Scientist: The target is a DUF960 family protein from Turicibacter sanguinis, with this sequence: MKRYLTSGVNEKVPIQIQLFCWNEYDKCNQNQESDYLHIFRIEAIQEVVGYKLNIIHEQEQPLYSCSHQINWNSLIDVDKIYIIKQDDYEIMLLAEEY

The starting antibody Fv, numbered sequentially along each chain, is: VH: EVQLQESGPSLVKPSQTLSLTCSVTGDSSSINYVSWIRKFPGNKLEYMGYINSSGRTYYHPSLKSRISITRDTSKNQYYLQLNSVTTEDTATYYCASDGLSVWGAGTTVTVSS VL: DIVLTQSPATLSVTPGDSVSLSCRASQSIFKILHWYQQKSHESPRLLIKYAKNLESGIPSRFSGSGSGTDFTLSINSVETEDFGMYFCQQSLLPLWTFGGGTKLEIK

Folding the sequences together gives this model.
């Protein structure tokens, strides 16, 4: 299965976040039923020092939602990423690109 | 604001290597990837490939055996190398940043004996 | 590879006319379609991002529409400065491709 990313992901999504989202997608695919559309919502959580990111992995069919927190120390200007599964490829894209 | 400018030879002989430089000025820390695009006589545009901030490259499949895109982050420069050129490589070469929103002025390269 | 087919290849018009340029993709690219203008001796200029989002500094007579496979660039009341080449470009799959272009020329 070929994996792609759009120009928007290449521009706005740090590699560490890309790899995290692919890893969570892979866990979901291997464990059972996986939707064609996976949503990753990214929320910045202000800490006393720095930030944490809350990344919420969602799909609709079957309904699934799981939250993860990671330490983060820079601004991020993306709040929603999709992974879409097609017949012969998988692609990561920004919600605004869909 | 970011500005890009291509530089290199305007004439290259067949079978030689074409080498171009894209120099970036302004806030280069905002650049996430740099692309090379060329325009053939007859107004056809071809996306050649990119290099992103992690150093990962992607190349047009028809060029993959002859193309190399590299960078020197300390100089804010990006390089295109195209080996074994033929007259079919005669084109105007552009570099562009992030979503092809900022383009260099272009440099015309003629491949001729 | 995603092929973008632009039509017509050439469009001859008089200033003041309104025109539409077509770009058709060989498979769905959602709205990940961008429009560029290139005048003689100039670099390409981004006009519209994501099918319909007009770039800053671009005159409001330009507009874009479409999604999936069928996209249109419209120019309301063409001005003399608008003549030149127009290209569509997709950035969904990593071999990001351009259409063949439409030449907008004075009649």
């Amino acid at each position: 299965m070929k994996r792609y990313l759009t120009s928007g992901v290449n521009e706005k999504v740090p590699i560490q976040i890309q790899l995290f989202c692919w890893n969570e997608y892979d866990k979901c695919n291997q464990n059972q039923e996986s939707d064609y559309l996976h949503i990753f919502r990214i929320e910045a959580i202000q800490e006393v020092v720095g930030y944490k990111l809350n990344i919420i992995h969602e799909q609709e069919q079957p309904l699934y939602s799981c939250s993860h927190q990671i330490n983060w120390n820079s601004l991020i200007d993306v709040d929603k990423i999709y992974i879409i599964k097609q017949d012969d490829y998988e692609i990561m894209l920004l919600a605004e690109e869909y | 604001e970011v500005q890009l400018q291509e530089s290199g030879p305007s004439l290259v002989k067949p079978s030689q290597t074409l080498s171009l430089t894209c120099s970036v000025t302004g806030d280069s820390s905002s650049i996430n990837y740099v692309s090379w695009i060329r325009k053939f006589p007859g107004n056809k545009l071809e996306y050649m490939g990119y290099i992103n901030s992690s150093g990962r490259t992607y190349y047009h499949p028809s060029l993959k055996s002859r193309i190399s895109i590299t960078r020197d982050t300390s100089k804010n420069q990006y390089y295109l190398q195209l080996n074994s050129v033929t007259t079919e490589d005669t084109a105007t070469y552009y570099c562009a940043s992030d979503g092809l929103s900022v383009w260099g002025a272009g440099t015309t390269v003629t491949v001729s004996s | 590879d995603i092929v973008l087919t632009q039509s017509p290849a050439t469009l001859s018009v008089t200033p003041g006319d309104s025109v539409s340029l077509s770009c058709r993709a060989s498979q769905s690219i959602f709205k990940i379609l961008h429009w560029y203008q290139q005048k003689s001796h100039e670099s390409p200029r981004l006009l519209i991002k994501y099918a319909k989002n007009l770039e800053s500094g671009i005159p409001s007579r330009f507009s874009g529409s479409g999604s999936g496979t069928d996209f249109t660039l419209s120019i309301n009341s063409v001005e003399t400065e608008d003549f030149g080449m127009y290209f569509c470009q997709q950035s969904l799959l990593p071999l990001w491709t351009f259409g063949g272009g439409t030449k907008l020329e004075i009649k």

Every structure and effect on binding here is a computed estimate, plausible perhaps, but not a measurement.

How does a mutant with light-chain Phe30→Leu and Pro94→Asn fare?

Colleague: It ranks far worse than the starting design, which remains the incumbent. Light-chain Phe30 lies against target Ile84, Leu93 and Tyr98, and light-chain Pro94 against target Tyr4. The mutant cannot be placed reliably, but a smaller leucine and a polar asparagine may cover those hydrophobic surfaces poorly.

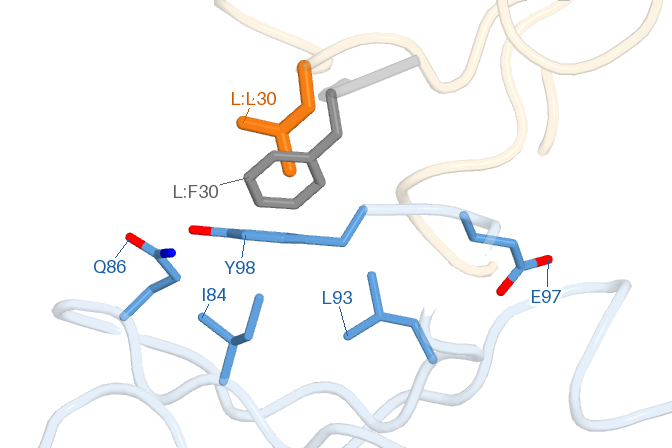
Light-chain Phe30→Leu is overlaid on the earlier pose, with the old side chain gray, the new one orange, and target residues including Ile84, Leu93 and Tyr98 blue. The close-ups each come from a single predicted structure, whose polar contacts are dashed; the text counts only contacts that most of the models share.

Scientist: What about heavy-chain Asn52→Tyr with light-chain Leu93→Val?

Colleague: That scores below the incumbent. Heavy-chain Asn52 only grazes target Asn10, while light-chain Leu93 rests on target Tyr4 and Tyr89. Valine may be too short to reach both rings, though the new geometry is uncertain and either replacement could be responsible.

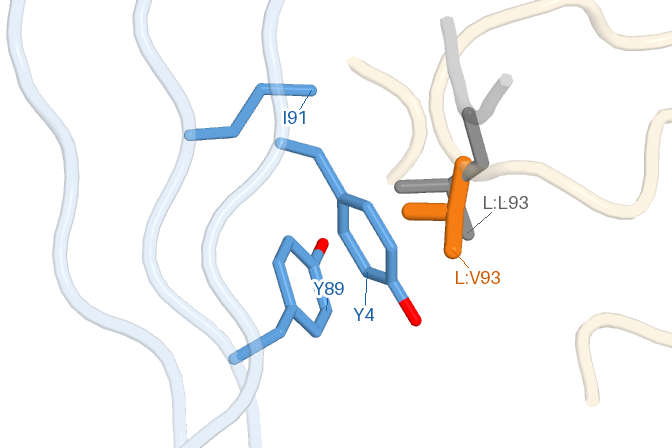
Light-chain Leu93→Val is shown with target Tyr4, Tyr89 and Ile91.

Scientist: And light-chain Leu93→Val paired with light-chain Lys31→Tyr?

Colleague: This pair ranks far worse. Light-chain Lys31 hydrogen-bonds to the backbone of target Glu96 and lies along Glu97 and Tyr98. No dependable pose emerges, but losing a positive charge beside the target's acidic end is plausibly costly.

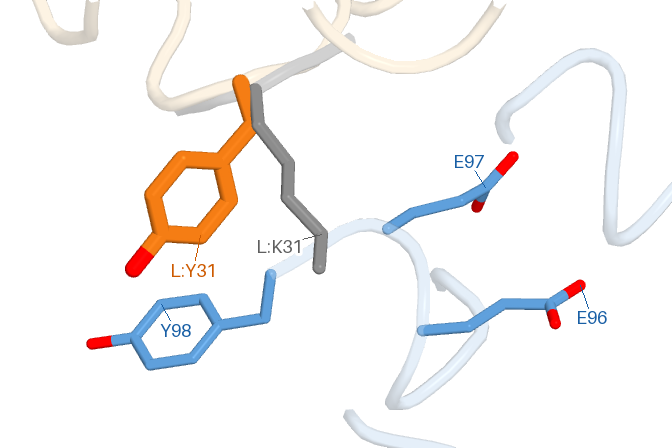
Light-chain Lys31→Tyr is overlaid on the earlier pose beside target Glu96, Glu97 and Tyr98.

Scientist: What happens with heavy-chain Gly99→Pro and light-chain Tyr50→Ile?

Colleague: The mutant ranks better and becomes the incumbent. Light-chain Ile50 still touches target Glu97, without the tyrosine's hydrogen bond, and heavy-chain position 99 shifts its faint contact from target Glu11 to Ser7. Heavy-chain Tyr33 likewise trades Glu11 for Ser7, heavy-chain Tyr50 leaves target Asn10, and heavy-chain Asp98 no longer sits close to target Glu11. Relief of that repulsion between acids may explain the gain, though neither replacement can be credited alone.

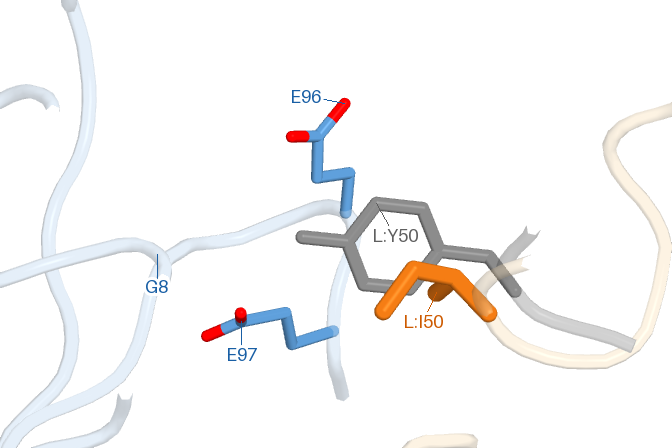
Light-chain Tyr50→Ile appears with target Gly8, Glu96 and Glu97.

Scientist: From there, what about heavy-chain Pro99→Asp with light-chain Ile50→Leu, Leu92→Pro and Leu93→Glu?

Colleague: It scores far below the new incumbent, with no trustworthy placement. Light-chain Leu92 normally covers target Ile91, and light-chain Leu93 covers target Tyr4 and Tyr89. Proline and glutamate could disrupt that nonpolar patch, while the aspartate may bring negative charge back toward target Glu11.

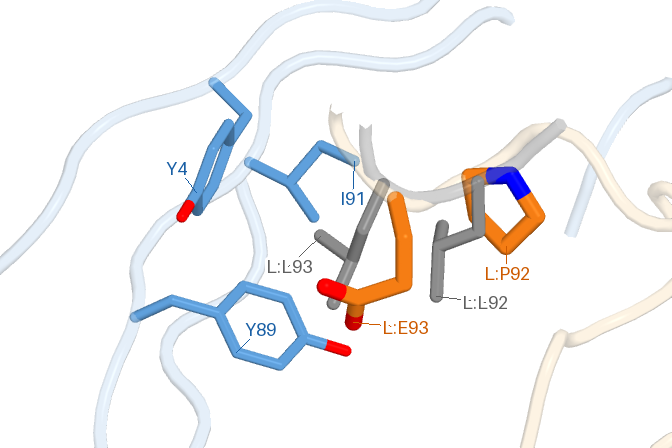
Light-chain Leu93→Glu and Leu92→Pro are overlaid on the earlier pose near target Tyr4, Tyr89 and Ile91.

Scientist: How about heavy-chain Asp98→Asn and light-chain Ser91→Thr?

Colleague: Together they rank far worse. Neither original residue touches the target consistently in the incumbent, and the mutant's position is unresolved, so the contacts do not explain the drop.

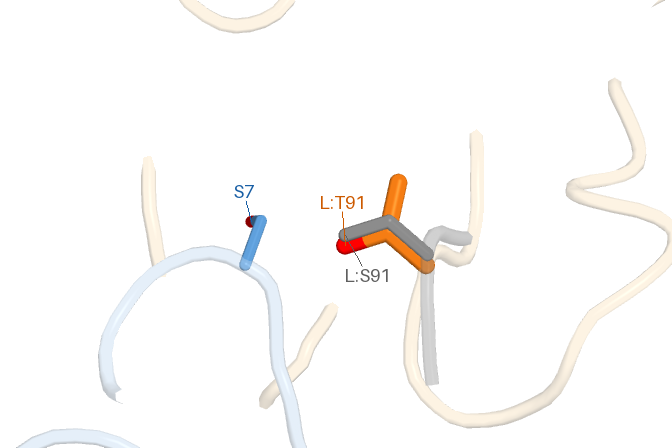
Light-chain Ser91→Thr is overlaid on the earlier pose beside target Ser7.

Scientist: What do light-chain Ser28→Thr and Pro94→Ile do?

Colleague: They put the mutant far below the incumbent. Light-chain Ser28 just brushes target Tyr89, and light-chain Pro94 meets target Tyr4. A branched isoleucine might fit that ring poorly, but there is no reliable structure to confirm it.

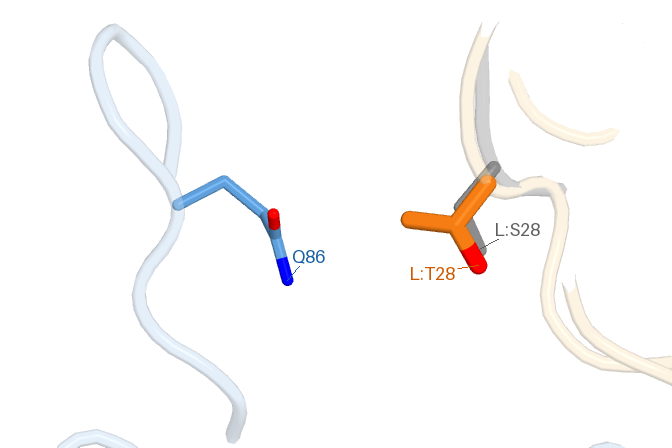
Light-chain Ser28→Thr is drawn with target Gln86.

Scientist: Suppose heavy-chain Asn32→Ser comes with light-chain Lys31→Pro, Ile32→Val and Trp96→Leu?

Colleague: That ranks far worse and yields no convincing pose. In the incumbent, light-chain Lys31 makes a backbone-to-backbone hydrogen bond with target Glu97, which light-chain Ile32 also touches. Proline restricts the backbone and lacks an amide hydrogen, so it could upset this pairing, although the other replacements may contribute.

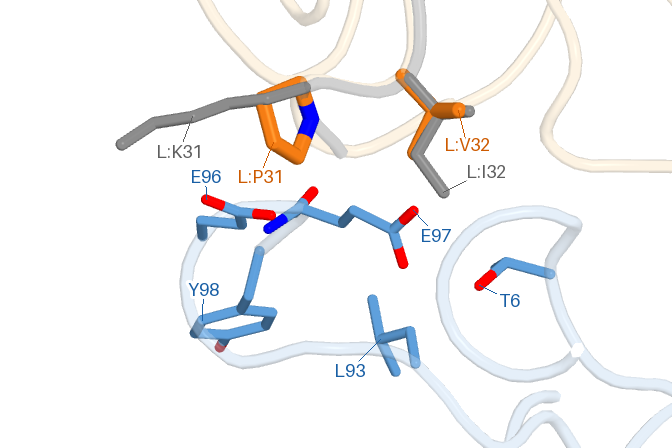
Light-chain Lys31→Pro and Ile32→Val are overlaid on the earlier pose near target Thr6, Glu97 and Tyr98.

Scientist: And heavy-chain Tyr33→Phe with light-chain Gln27→Met, Ser91→Arg and Pro94→Arg?

Colleague: The mutant scores far below the incumbent. Heavy-chain Tyr33 touches target Ser7 and hydrogen-bonds to Asn10, and phenylalanine has no hydroxyl to offer. The arginines may also crowd the interface, though the arrangement is too uncertain to tell.

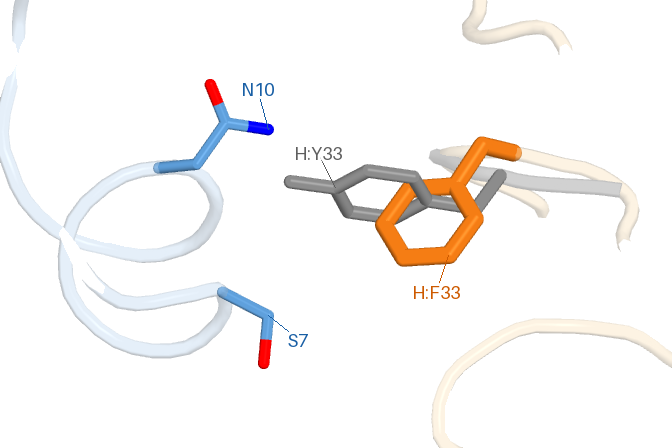
Heavy-chain Tyr33→Phe is overlaid on the earlier pose with target Ser7 and Asn10.

Scientist: What if light-chain Ser91→Arg is combined only with light-chain Ile50→Thr?

Colleague: It also ranks far worse, without a settled pose. Threonine offers less nonpolar surface where light-chain Ile50 meets target Glu97. Light-chain Ser91 bonds to target Ser7 in the starting design, suggesting a space too tight for arginine.

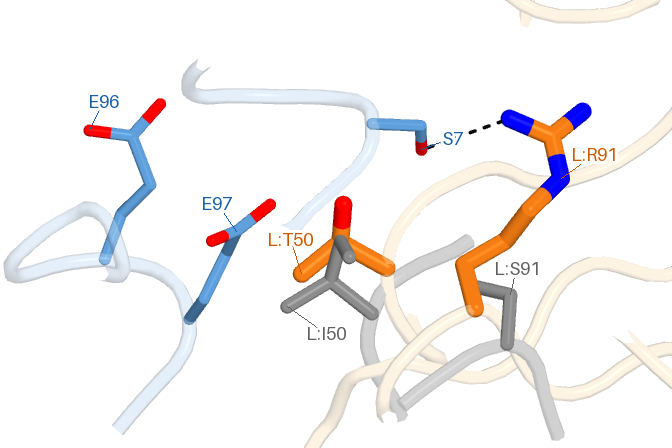
Light-chain Ile50→Thr and Ser91→Arg are shown with target Ser7, Glu96 and Glu97.

Scientist: Where do light-chain Gln27→Val and Ser28→Asn land?

Colleague: Below the incumbent. Both positions lose their glancing contact with target Tyr89, while light-chain Ile50 picks up target Glu96 and light-chain Trp96 picks up target Ser7. That exchange does not clearly account for the decline.

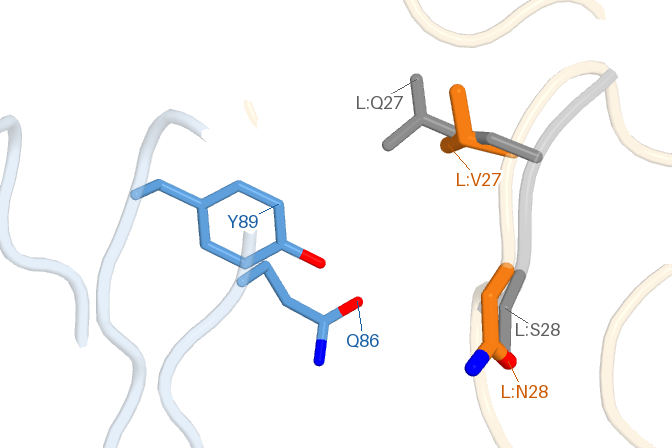
Light-chain Ser28→Asn and Gln27→Val appear beside target Gln86 and Tyr89.

Scientist: What about light-chain Lys31→Pro with Pro94→Leu?

Colleague: That mutant ranks far worse, and its contacts cannot be assigned. Proline may again disturb the backbone bond to target Glu97 and the packing against Tyr98, but the contact with target Tyr4 is altered too, so the cause is not isolated.

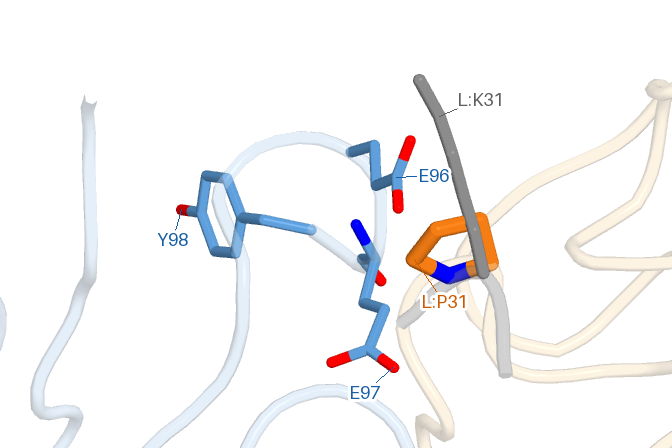
Light-chain Lys31→Pro is overlaid on the earlier pose by target Glu96, Glu97 and Tyr98.

Scientist: How do light-chain Ser28→Asp and Leu92→Asp compare?

Colleague: They score far below the incumbent, leaving the placement in doubt. Light-chain Leu92 sits on target Ile91, a nonpolar partner that cannot compensate an aspartate for shedding water. Extra negative charge may also suit this acidic site poorly.

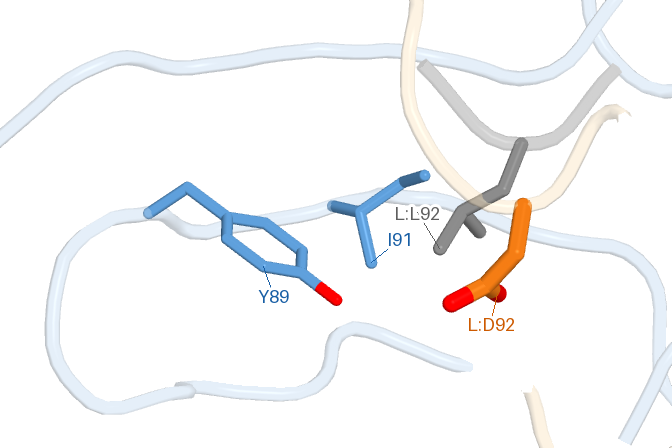
Light-chain Leu92→Asp is overlaid on the earlier pose with target Tyr89 and Ile91.

Scientist: And light-chain Lys31→Arg, Ser91→Tyr, Leu92→Trp and Leu93→Arg?

Colleague: The combination ranks far worse. Every side chain grows, including those facing target Ile91, Tyr4 and Tyr89. Overcrowding is a reasonable guess in the absence of a credible complex.

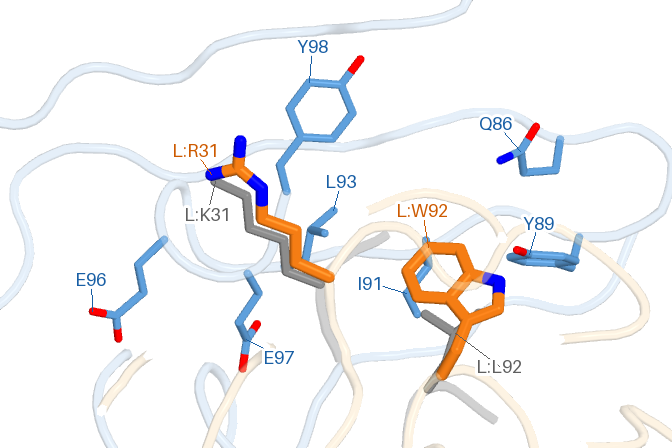
Light-chain Leu92→Trp and Lys31→Arg are overlaid on the earlier pose near target Tyr89, Ile91, Glu97 and Tyr98.

Scientist: What comes of heavy-chain Pro99→Asn with light-chain Ser28→Ile, Phe30→Tyr and Leu93→Asp?

Colleague: It scores far below the incumbent, with no clear pose. Light-chain position 30 gains a hydroxyl where phenylalanine meets target Ile84, Leu93 and Tyr98, and light-chain position 93 gains a charge where leucine meets target Tyr4 and Tyr89. Either patch may resist the added polarity.

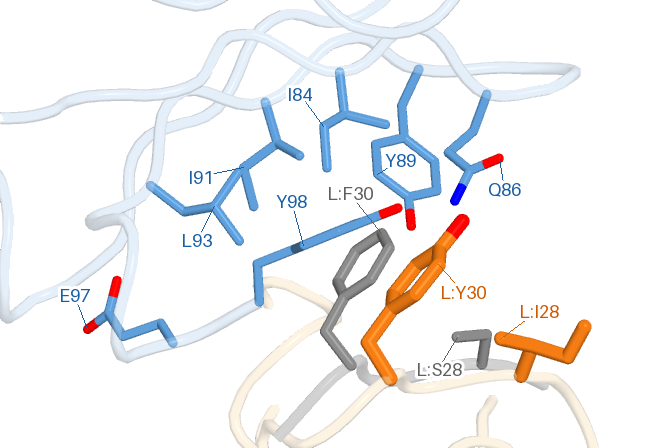
Light-chain Phe30→Tyr and Ser28→Ile are overlaid on the earlier pose near target Ile84, Tyr89, Leu93 and Tyr98.

Scientist: How about heavy-chain Tyr33→Glu with light-chain Ile32→Val, Ser91→Pro and Leu93→Ile?

Colleague: This ranks far worse. Glutamate removes the ring lying on target Ser7 and Asn10 and could repel Glu11. The light-chain replacements may disturb packing on target Glu97, Tyr4 and Tyr89, but the modelled pose is too doubtful to show it.

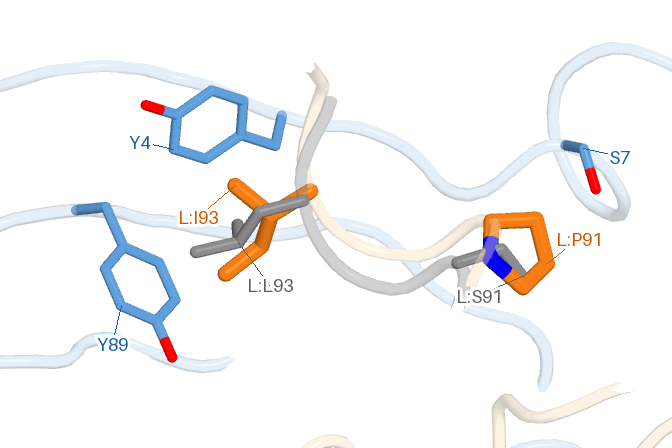
Light-chain Leu93→Ile and Ser91→Pro are drawn with target Tyr4, Ser7 and Tyr89.

Scientist: And heavy-chain Asp98→Asn with light-chain Ile32→Thr, Ser91→Thr and Pro94→Tyr?

Colleague: It scores above the incumbent and takes its place. Light-chain Thr91 nestles against target Ser7 with hydrogen bonds, including one between backbones, where serine had no stable contact. Light-chain Thr32 keeps target Glu97 and adds Thr6, and light-chain Tyr94 retains target Tyr4. Heavy-chain Asn32 now bonds to the backbone of target Glu11 and heavy-chain Tyr50 to target Asn10, although heavy-chain Tyr33 leaves target Ser7.

Heavy-chain Asp98→Asn and light-chain Ser91→Thr rank far worse as a pair, so the difference comes from adding light-chain Thr32, Tyr94 or both, perhaps through how the loops seat.

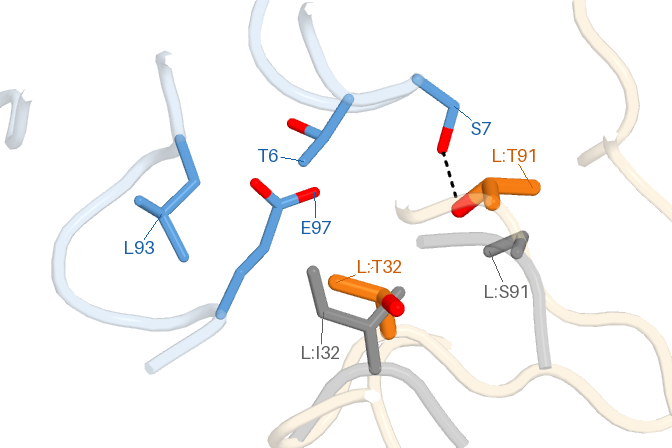
Light-chain Ile32→Thr and Ser91→Thr appear with target Thr6, Ser7, Leu93 and Glu97.

Scientist: On that background, what do heavy-chain Val34→Trp and Pro99→Ser do?

Colleague: The mutant ranks far better, and both are kept. Heavy-chain Pro99 leans on target Ser7, whereas serine hydrogen-bonds to target Glu11 through backbone and side chain, and heavy-chain Asn98 now touches Glu11 too. Serine's amide hydrogen and hydroxyl, both absent in proline, suit a carboxylate and plausibly explain the gain. Heavy-chain position 34 makes no lasting target contact before or after, but tryptophan could help indirectly.

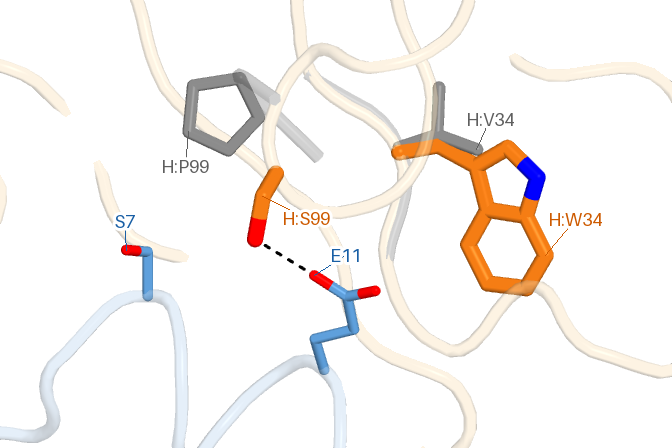
Heavy-chain Pro99→Ser and Val34→Trp are shown with target Ser7 and Glu11.

Scientist: Which design is best overall?

Colleague: That one, which ranks far better than the start and has a confidently predicted interface. It carries heavy-chain Val34→Trp, Asp98→Asn and Gly99→Ser, with light-chain Ile32→Thr, Tyr50→Ile, Ser91→Thr and Pro94→Tyr.

Its sequence is: VH: EVQLQESGPSLVKPSQTLSLTCSVTGDSSSINYWSWIRKFPGNKLEYMGYINSSGRTYYHPSLKSRISITRDTSKNQYYLQLNSVTTEDTATYYCASNSLSVWGAGTTVTVSS VL: DIVLTQSPATLSVTPGDSVSLSCRASQSIFKTLHWYQQKSHESPRLLIKIAKNLESGIPSRFSGSGSGTDFTLSINSVETEDFGMYFCQQTLLYLWTFGGGTKLEIK

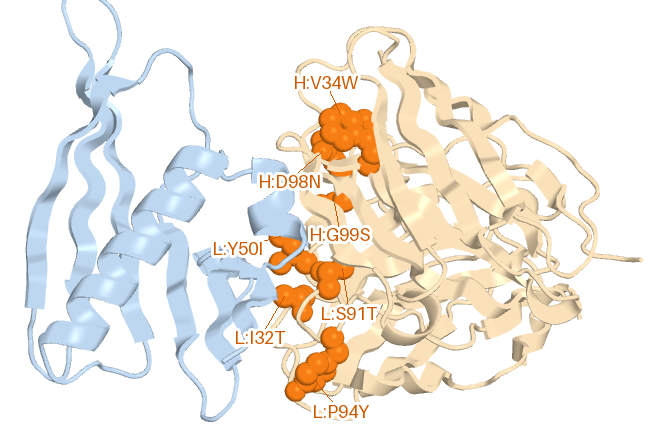
The whole final complex shows the target in pale blue, the binder in pale orange, and side chains differing from the start as orange spheres.

Scientist: What does this target want from a binder?

Colleague: The predictions favor polar partners along the target helix bearing Ser7, Asn10 and Glu11. Light-chain Thr91 bonds to Ser7 with light-chain Trp96 alongside, and heavy-chain Tyr33 and Tyr50 meet Asn10. Glu11 is surrounded by neutral heavy-chain Asn32, Asn98 and Ser99, and forms a salt bridge with light-chain framework Lys49.

On the target's strands, they favor hydrophobic or aromatic side chains: light-chain Phe30 on target Ile84 and Leu93, and light-chain Leu92, Leu93 and Tyr94 across target Ile91, Tyr89 and Tyr4. The acidic end around target Glu97 takes light-chain Lys31, with its backbone bond, flanked by light-chain Thr32 and Ile50.

They argue against acids near target Glu11, proline at light-chain position 31, bulky residues at light-chain 91, and charges at light-chain 92 or 93. Every mutant altering light-chain Phe30, Lys31, Leu92 or Leu93, or heavy-chain Tyr33, ranks worse. Since replacements always come in groups, these are inferred preferences, and a replacement disfavored in one combination can be favored in another.